# Editing an antibody Fv against a redoxin domain protein

The target is a redoxin domain protein from Acidobacteriota, and the sequence used here may be a single domain of it.

Target sequence: MLVGAAAAADRQAVRADLQPPAERKAAPEFALRDSSGRSVSLKKFRGKVVLLDFWALWCHGCKEEIPWFVEFQRKYGSKGLTVVGVSLDEEGWKVVRPFLAKASIPYRILLGNEATAKKYGTENMPDAFLIDRHGRIAATYVGLVDRGNVEANLRTMLNAD

Starting antibody Fv, with heavy (HC) and light (LC) variable domains: VH: EVQLVQSGAEVKKPGSSVKVSCKASGGSITTVLVSWVRQAPGQGLEWMGVILAEYGLINYAQKFQGRVTITADESTSTAYMELSSLRSEDTAVYYCARDGEYGFYLESWGQGTLVTVSS VL: NFMLTQPHSVSESPGKTVTISCTRSSGKIDKSDIQWYQQRPGSAPTTVIYENSKRPSGVPDRFSGSIDSSSNSASLTISGLKTEDEADYYCQSFKFFRASYVFGGGTKLTVL

Modelled complex:
């Protein structure tokens, strides 16, 4: 066990427990543009488990999670998972498109805004939400996620009905 | 440890421009956030703007929008800040500062560059 | 938009403890990441606290940071004061959505 990497102890990953279905609240609705200008709303994903990720290019922790979420989309997409990345970059597509051109992200990236972030209570980043097949928030992650915890939770959600 | 070495002091006339350089060793200048912060004599720290050159992300403080240009050159490991239309109140020490790997804090600072604007 | 307000100066004797406050004018501080910088005369600033309470490698554990939701403020606490702690101290936070940094006005610490 290495304490010598001061950074390793400083990256305390966030874990969450799934809320019981009866306690879940409806996820705030949105209609946001993808890179081709199409409007994408949350209700489009009813019947799927959604991993909703608020991120920005200036957020180092956000970019650390992206490879994990790419893997989740590849592994669980056919089983009913959809990952949705919502960029909060104020500069918009001007800076986001160059990033996407370099990254091979197989999931949807939408351009977010302050109003949508406020509805979700996002006041820092990264923030992620697991949303069940009925559009309700089952778990909230404030900070850098514990990869194993997110994967265990989404697997549990995918296996529920 | 990343070290940032800035260009030397400059004396400028009002209405002119200054370009300050910030060379990094021991770490990247383009893959992390790099900010410019100034400090007028006897005053506090004033954030001017930030660049993440790898992705072309640049954001300026509203006060300097239109007068400041921040750039970076990966091949020379050097960031630049250019301030135009100089006034006497732009007399200050100008610092470059490089973000820490694990948070939004200015982990490494250059030694500062005094820019004096006088007629 | 918000401001960070610090006392202009504080003083205390060697060996004692001092606390420097940093009050956020609007929005809740308990969701912020607050940094603290030390600037000795004639020198560039250095980081003593990041992410509210974490210390960079090499910063003594007599430096600590905290958040108080009820007063909407952050605090830098320096125990066992030494004469070399005499410096200006700045808090810094982040403007959400603008990728921008906000500094407090700075506090001059005198160790007498």
């Amino acid at each position: 066990m290495l304490v010598g990497a001061a950074a390793a102890a400083d990256r305390q990953a966030v874990r969450a427990d799934l809320q019981p279905p009866a306690e879940r609240k409806a996820a705030p609705e949105f209609a946001l543009r993808d890179s081709s200008g199409r409007s994408v709303s949350l209700k489009k994903f009813r019947g799927k488990v959604v991993l909703l990720d608020f991120w920005a290019l200036w957020c180092h922790g956000c970019k650390e999670e992206i490879p994990w979420f790419v893997e989740f989309q590849r592994k669980y997409g056919s089983k009913g998972l959809t990952v949705v990345g919502v960029s909060l970059d104020e500069e918009g597509w001007k800076v986001v498109r160059p990033f996407l051109a370099k990254a091979s992200i197989p999931y949807r990236i939408l351009l977010g805004n302050e109003a949508t972030a406020k509805k979700y209570g996002t006041e820092n980043m990264p923030d992620a939400f697991l949303i069940d097949r009925h559009g309700r928030i089952a778990a909230t992650y404030v900070g850098l996620v514990d990869r194993g915890n997110v994967e265990a939770n989404l697997r549990t959600m995918l296996n529920a009905d | 440890e990343v070290q940032l070495v800035q260009s030397g002091a400059e004396v400028k006339k009002p209405g002119s421009s200054v370009k300050v350089s910030c060379k990094a060793s021991g770490g990247s200048i383009t893959t992390v956030l790099v900010s410019w912060v100034r400090q007028a004599p006897g005053q506090g720290l004033e954030w001017m703007g930030v660049i993440l050159a790898e992705y072309g992300l640049i954001n300026y403080a509203q006060k300097f929008q239109g007068r400041v240009t921040i750039t970076a050159d990966e091949s020379t490991s050097t960031a630049y800040m250019e301030l135009s239309s100089l006034r006497s109140e732009d007399t200050a020490v100008y610092y470059c500062a490089r973000d820490g790997e694990y948070g939004f804090y200015l982990e490494s600072w250059g030694q500062g560059t005094l820019v004096t604007v006088s007629s | 938009n918000f401001m960070l307000t610090q006392p202009h100066s504080v003083s205390e004797s060697p060996g004692k403890t001092v606390t420097i406050s940093c009050t956020r004018s609007s929005g809740k501080i308990d969701k912020s990441d607050i940094q603290w910088y030390q600037q000795r005369p004639g020198s560039a600033p250095t980081t003593v606290i990041y992410e509210n309470s974490k210390r960079p490698s090499g910063v003594p554990d007599r430096f600590s940071g905290s958040i108080d939701s009820s007063s909407n403020s952050a605090s830098l606490t320096i125990s066992g004061l030494k004469t070399e702690d005499e410096a200006d101290y700045y808090c810094q936070s982040f403007k959400f959505f603008r990728a921008s940094y906000v500094f407090g006005g700075g506090t001059k610490l005198t160790v007498l």

The site centres on a target loop carrying Leu57, Trp58 and Cys59, and takes in the loop from Thr122 to Met125 and parts of nearby helices. In the starting design, side chains from both antibody chains gather around target Trp58. Numbering runs sequentially along each chain, and binder residues are marked HC or LC. All structures and outcomes here are computed, not measured.

Each trial makes an edit to the current lead, the best design so far, and is compared with it.

1. Serine in place of LC Lys31, in CDR-L1, is predicted to diminish binding. The lysine lies against target Glu123, whereas the serine variant cannot be placed on the target with confidence. Serine probably gives up both the reach and the positive charge that suit an acidic neighbour.

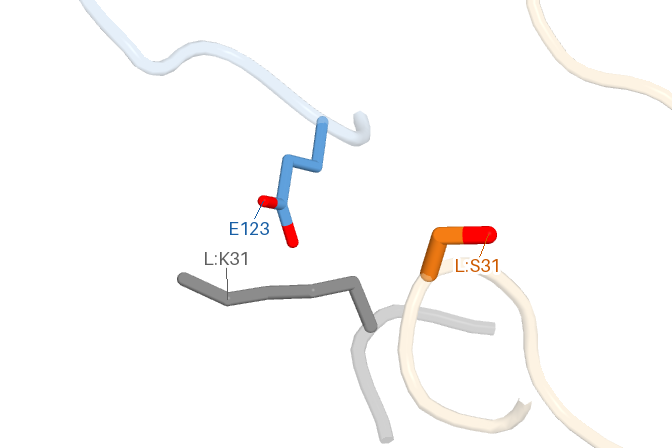
Serine (orange) in place of LC Lys31 (gray), with target Glu123 in blue. Dashes in these pictures mark polar contacts in a single prediction; the text counts only contacts that most of the models share.

2. With arginine in place of LC Phe96, in CDR-L3, predicted affinity decreases. The phenylalanine rests on target Leu88 and along the loop of Thr122, Glu123, Asn124 and Met125. No reliable binding mode emerges for arginine. Although it could in principle pair with Glu123, a flexible, charged chain seems a poor substitute for a ring lying against leucine and methionine.

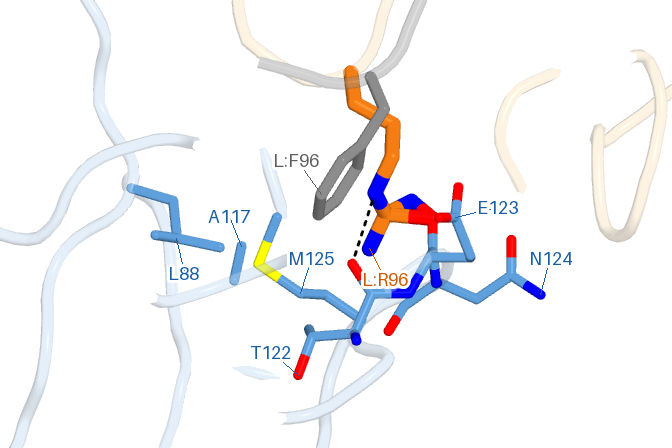
Arginine in place of LC Phe96, with target Leu88, Ala117 and Thr122 to Met125.

3. Serine in place of LC Phe96 scores below the current lead. The ring that covers target Leu88 and the Thr122 to Met125 loop is gone, and the modelled complex becomes uncertain. Since a long polar residue and a short one both fall behind, the likely requirement is a broad nonpolar surface.

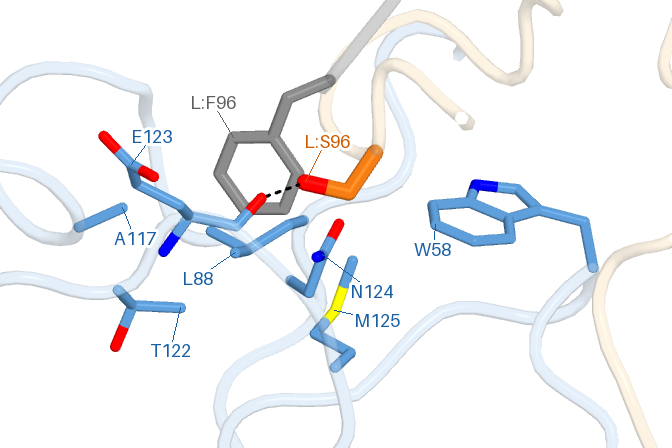
Serine in place of LC Phe96, with target Trp58, Leu88, Ala117 and Thr122 to Met125.

4. Serine in place of LC Phe97, the next residue of CDR-L3, underperforms in silico. This phenylalanine spans target Leu88 and the helix bearing Glu114 and Ala117. The serine's contacts cannot be assigned, but it is presumably too small to cover the same ground.

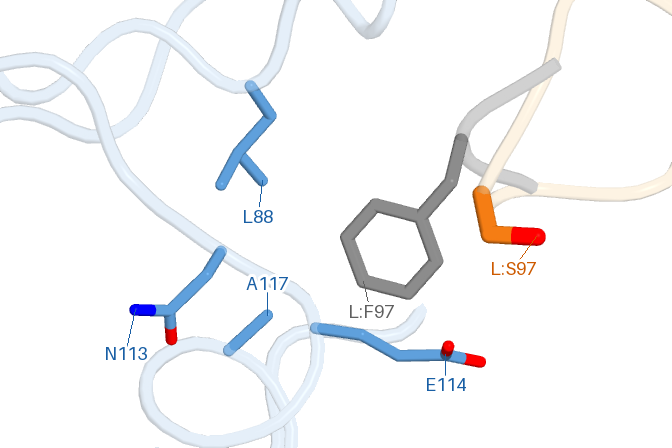
Serine in place of LC Phe97, with target Leu88, Asn113, Glu114 and Ala117.

5. Putting isoleucine in place of LC Ala99, also in CDR-L3, is predicted to diminish binding. The alanine sits against target Trp58, and the isoleucine variant has no dependable placement. Isoleucine branches right beside the backbone, so its bulk may fall where there is little room. Extra hydrophobic surface beside a tryptophan helps only if its shape fits.

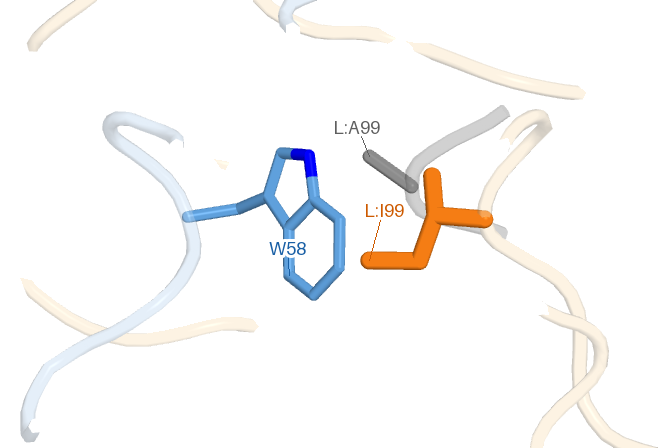
Isoleucine in place of LC Ala99, with target Trp58.

6. Tyrosine in place of LC Phe94, in CDR-L3, scores below the current lead. The phenylalanine is part of the cluster around target Trp58, while the tyrosine's position is unresolved. The edit adds only a hydroxyl, which may crowd its neighbours or be buried without a hydrogen-bond partner.

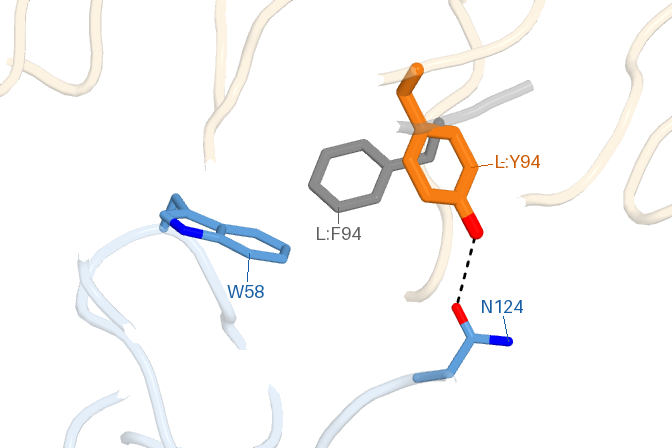
Tyrosine in place of LC Phe94, with target Trp58 and Asn124.

7. With tyrosine in place of LC Phe97, predicted affinity decreases. The original ring meets target Leu88, Glu114 and Ala117, and the model gives no trustworthy arrangement for its replacement. Aromatic character alone appears insufficient, perhaps because the hydroxyl makes the ring too long or too polar.

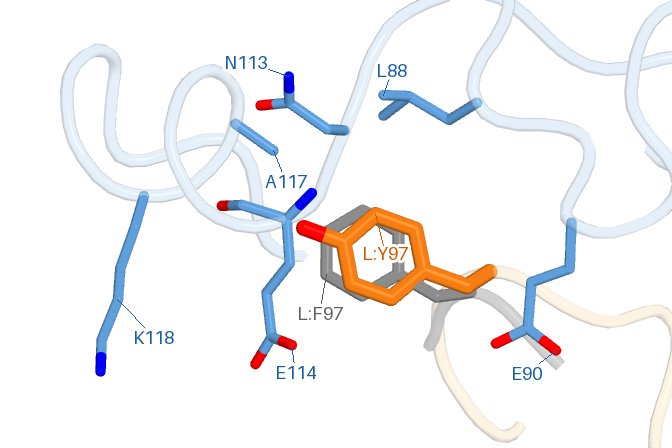
Tyrosine in place of LC Phe97, with target Leu88, Glu90, Asn113, Glu114, Ala117 and Lys118.

8. Tyrosine in place of HC Glu54, in CDR-H2, underperforms in silico. The glutamate only grazes target Lys102, and the variant's docking is uncertain, so the contacts do not explain the result. A lost attraction between opposite charges is one possibility.

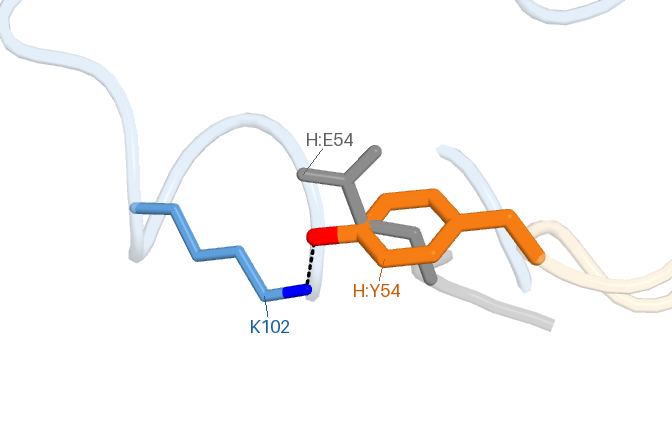
Tyrosine in place of HC Glu54, with target Lys102.

9. Asparagine in place of LC Phe97 is predicted to diminish binding. The ring's packing against target Leu88, Glu114 and Ala117 gives way to a poorly defined complex. A short amide is costly to take out of water and probably offers little to the leucine and alanine.

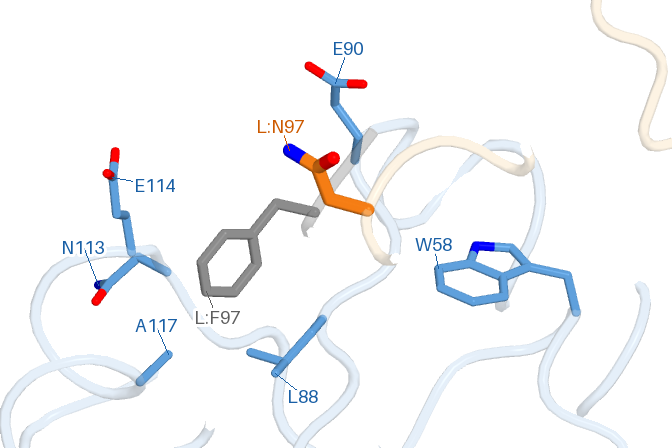
Asparagine in place of LC Phe97, with target Trp58, Leu88, Glu90, Asn113, Glu114 and Ala117.

10. Histidine in place of LC Phe97 scores below the current lead. Its smaller, polar ring cannot be confidently located on target Leu88, Glu114 and Ala117, where phenylalanine sits. Serine, tyrosine, asparagine and histidine vary in size but all introduce polar atoms, which suggests that this patch prefers a wholly nonpolar side chain.

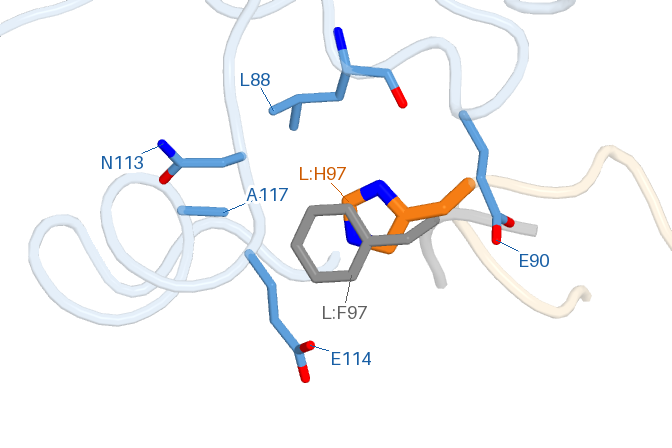
Histidine in place of LC Phe97, with target Leu88, Glu90, Asn113, Glu114 and Ala117.

11. With tyrosine in place of HC Leu57, in CDR-H2, predicted affinity decreases, and the starting design remains the current lead. The leucine flanks target Trp58, whereas the tyrosine variant finds no convincing fit. A longer, rigid ring may be hard to accommodate beside the tryptophan.

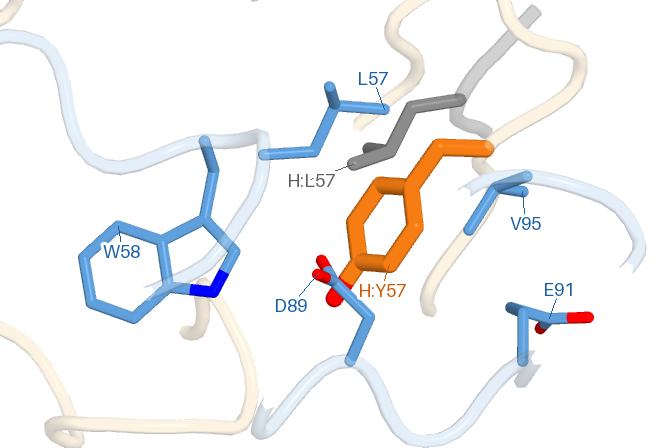
Tyrosine in place of HC Leu57, with target Leu57, Trp58, Asp89, Glu91 and Val95.

12. Arginine in place of LC Ala99 is predicted to boost binding greatly, and this design becomes the current lead. Like the alanine, arginine touches target Trp58, but it also forms a salt bridge with target Glu91. Its unbranched stem can plausibly run along the tryptophan where isoleucine fits poorly, carrying a positive charge out to the acid. The binder shifts as well. LC Arg98 gains a salt bridge with target Glu114, while HC Leu33 leaves target Trp58, LC Phe96 leaves target Thr122 and LC Phe97 leaves target Leu88. The new charge pairs appear to outweigh the lost packing.

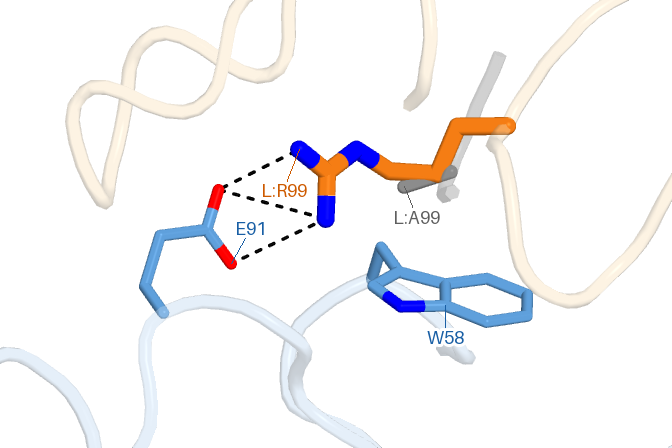
Arginine in place of LC Ala99, with target Trp58 and Glu91.

13. Isoleucine in place of HC Leu52, in CDR-H2, leaves predicted affinity essentially unchanged and is not carried forward. In the current lead this leucine lies against target Trp58, and isoleucine does the same. HC Leu33 regains its contact with that tryptophan, but HC Tyr55 parts from target Phe99 and LC Arg98 loses its salt bridge with target Glu114. The isomers seem to do the same job, with the changes elsewhere roughly cancelling.

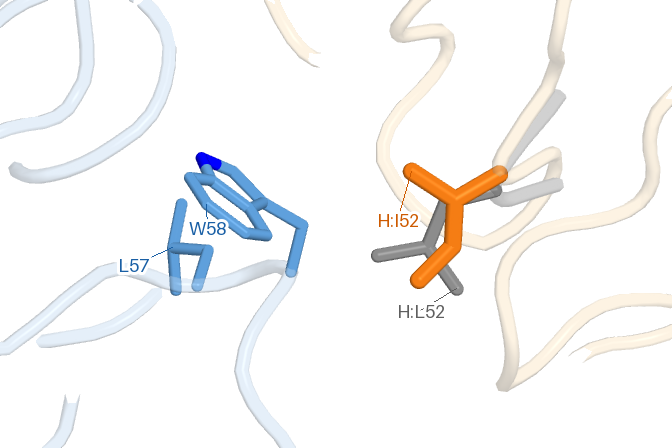
Isoleucine in place of HC Leu52, with target Leu57 and Trp58.

14. Lysine in place of HC Glu101, in CDR-H3, outperforms the current lead in silico and is carried forward alongside LC Arg99. Glutamate and lysine both rest against target His60. The binder moves on the target, and the salt bridge between LC Arg98 and target Glu114 is lost, so the contacts do not account for the gain. Reversing the charge may suit a site that includes acidic residues such as target Glu64, though the lysine forms no modelled salt bridge.

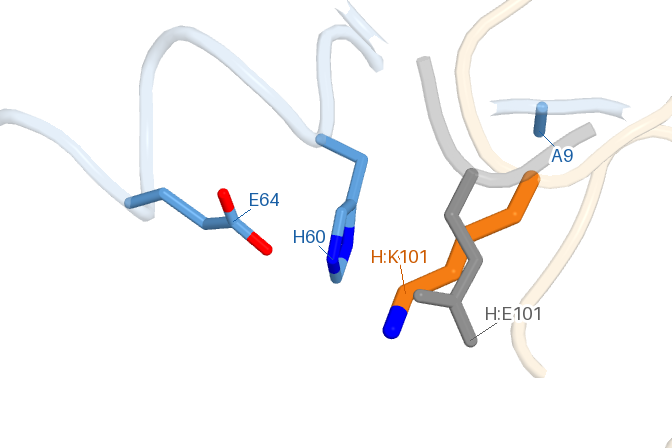
Lysine in place of HC Glu101, with target Ala9, His60 and Glu64.

15. Histidine in place of HC Tyr55, in CDR-H2, scores about level with the current lead and is not kept. The tyrosine contacts target Leu57, Lys63 and Phe99. Histidine preserves the packing against Leu57 and Phe99 and makes a hydrogen bond to Lys63. The binder also repositions, and HC Glu54 gains a salt bridge with the same lysine. These polar bonds may only repay the cost of stripping water from the groups involved.

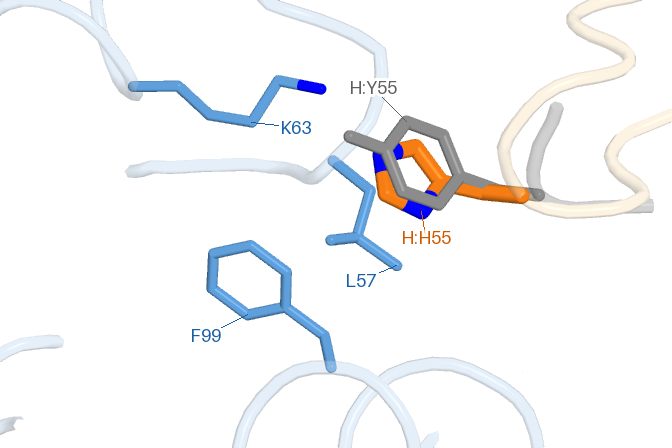
Histidine in place of HC Tyr55, with target Leu57, Lys63 and Phe99.

The best design overall has arginine in place of LC Ala99 and lysine in place of HC Glu101. It scores far above the starting design, and its interface is predicted with moderate confidence.

Final design: VH: EVQLVQSGAEVKKPGSSVKVSCKASGGSITTVLVSWVRQAPGQGLEWMGVILAEYGLINYAQKFQGRVTITADESTSTAYMELSSLRSEDTAVYYCARDGKYGFYLESWGQGTLVTVSS VL: NFMLTQPHSVSESPGKTVTISCTRSSGKIDKSDIQWYQQRPGSAPTTVIYENSKRPSGVPDRFSGSIDSSSNSASLTISGLKTEDEADYYCQSFKFFRRSYVFGGGTKLTVL

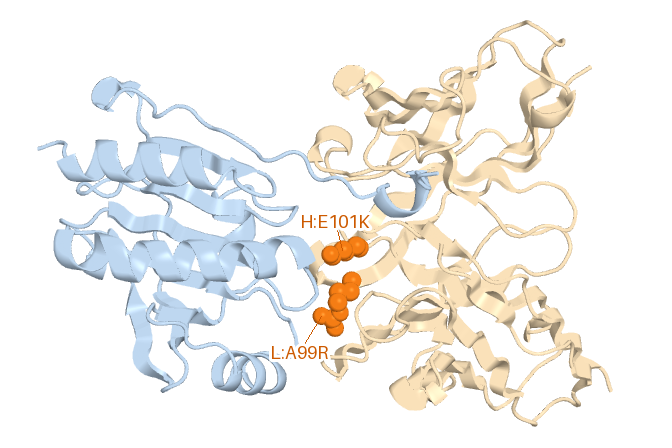
The whole final complex, with the target pale blue, the binder pale orange and the side chains that differ from the start as orange spheres.

The predictions favor a binder that surrounds target Trp58 with nonpolar surface, supplied here by HC Leu52, HC Leu57, HC Phe104, LC Phe94 and LC Phe96. They also favor keeping LC Phe97 against the target helix at Glu114 and Ala117. Around this core, HC Tyr102 hydrogen-bonds to target Glu64, and LC Asp33 to target Asn124.

Long, positively charged side chains are favored at several positions. The clearest is LC Arg99, which both touches target Trp58 and pairs with target Glu91. LC Arg98 pairs with target Glu90 in the final model, LC Lys31 lies against target Glu123, and lysine is preferred to glutamate at HC position 101. There is some freedom in CDR-H2, where position 52 accepts isoleucine and position 55 accepts histidine.

The predictions argue against polar or charged replacements for the CDR-L3 phenylalanines, including even tyrosine at LC positions 94 and 97. They also disfavor isoleucine at LC position 99, serine at LC position 31, and tyrosine at HC positions 54 and 57.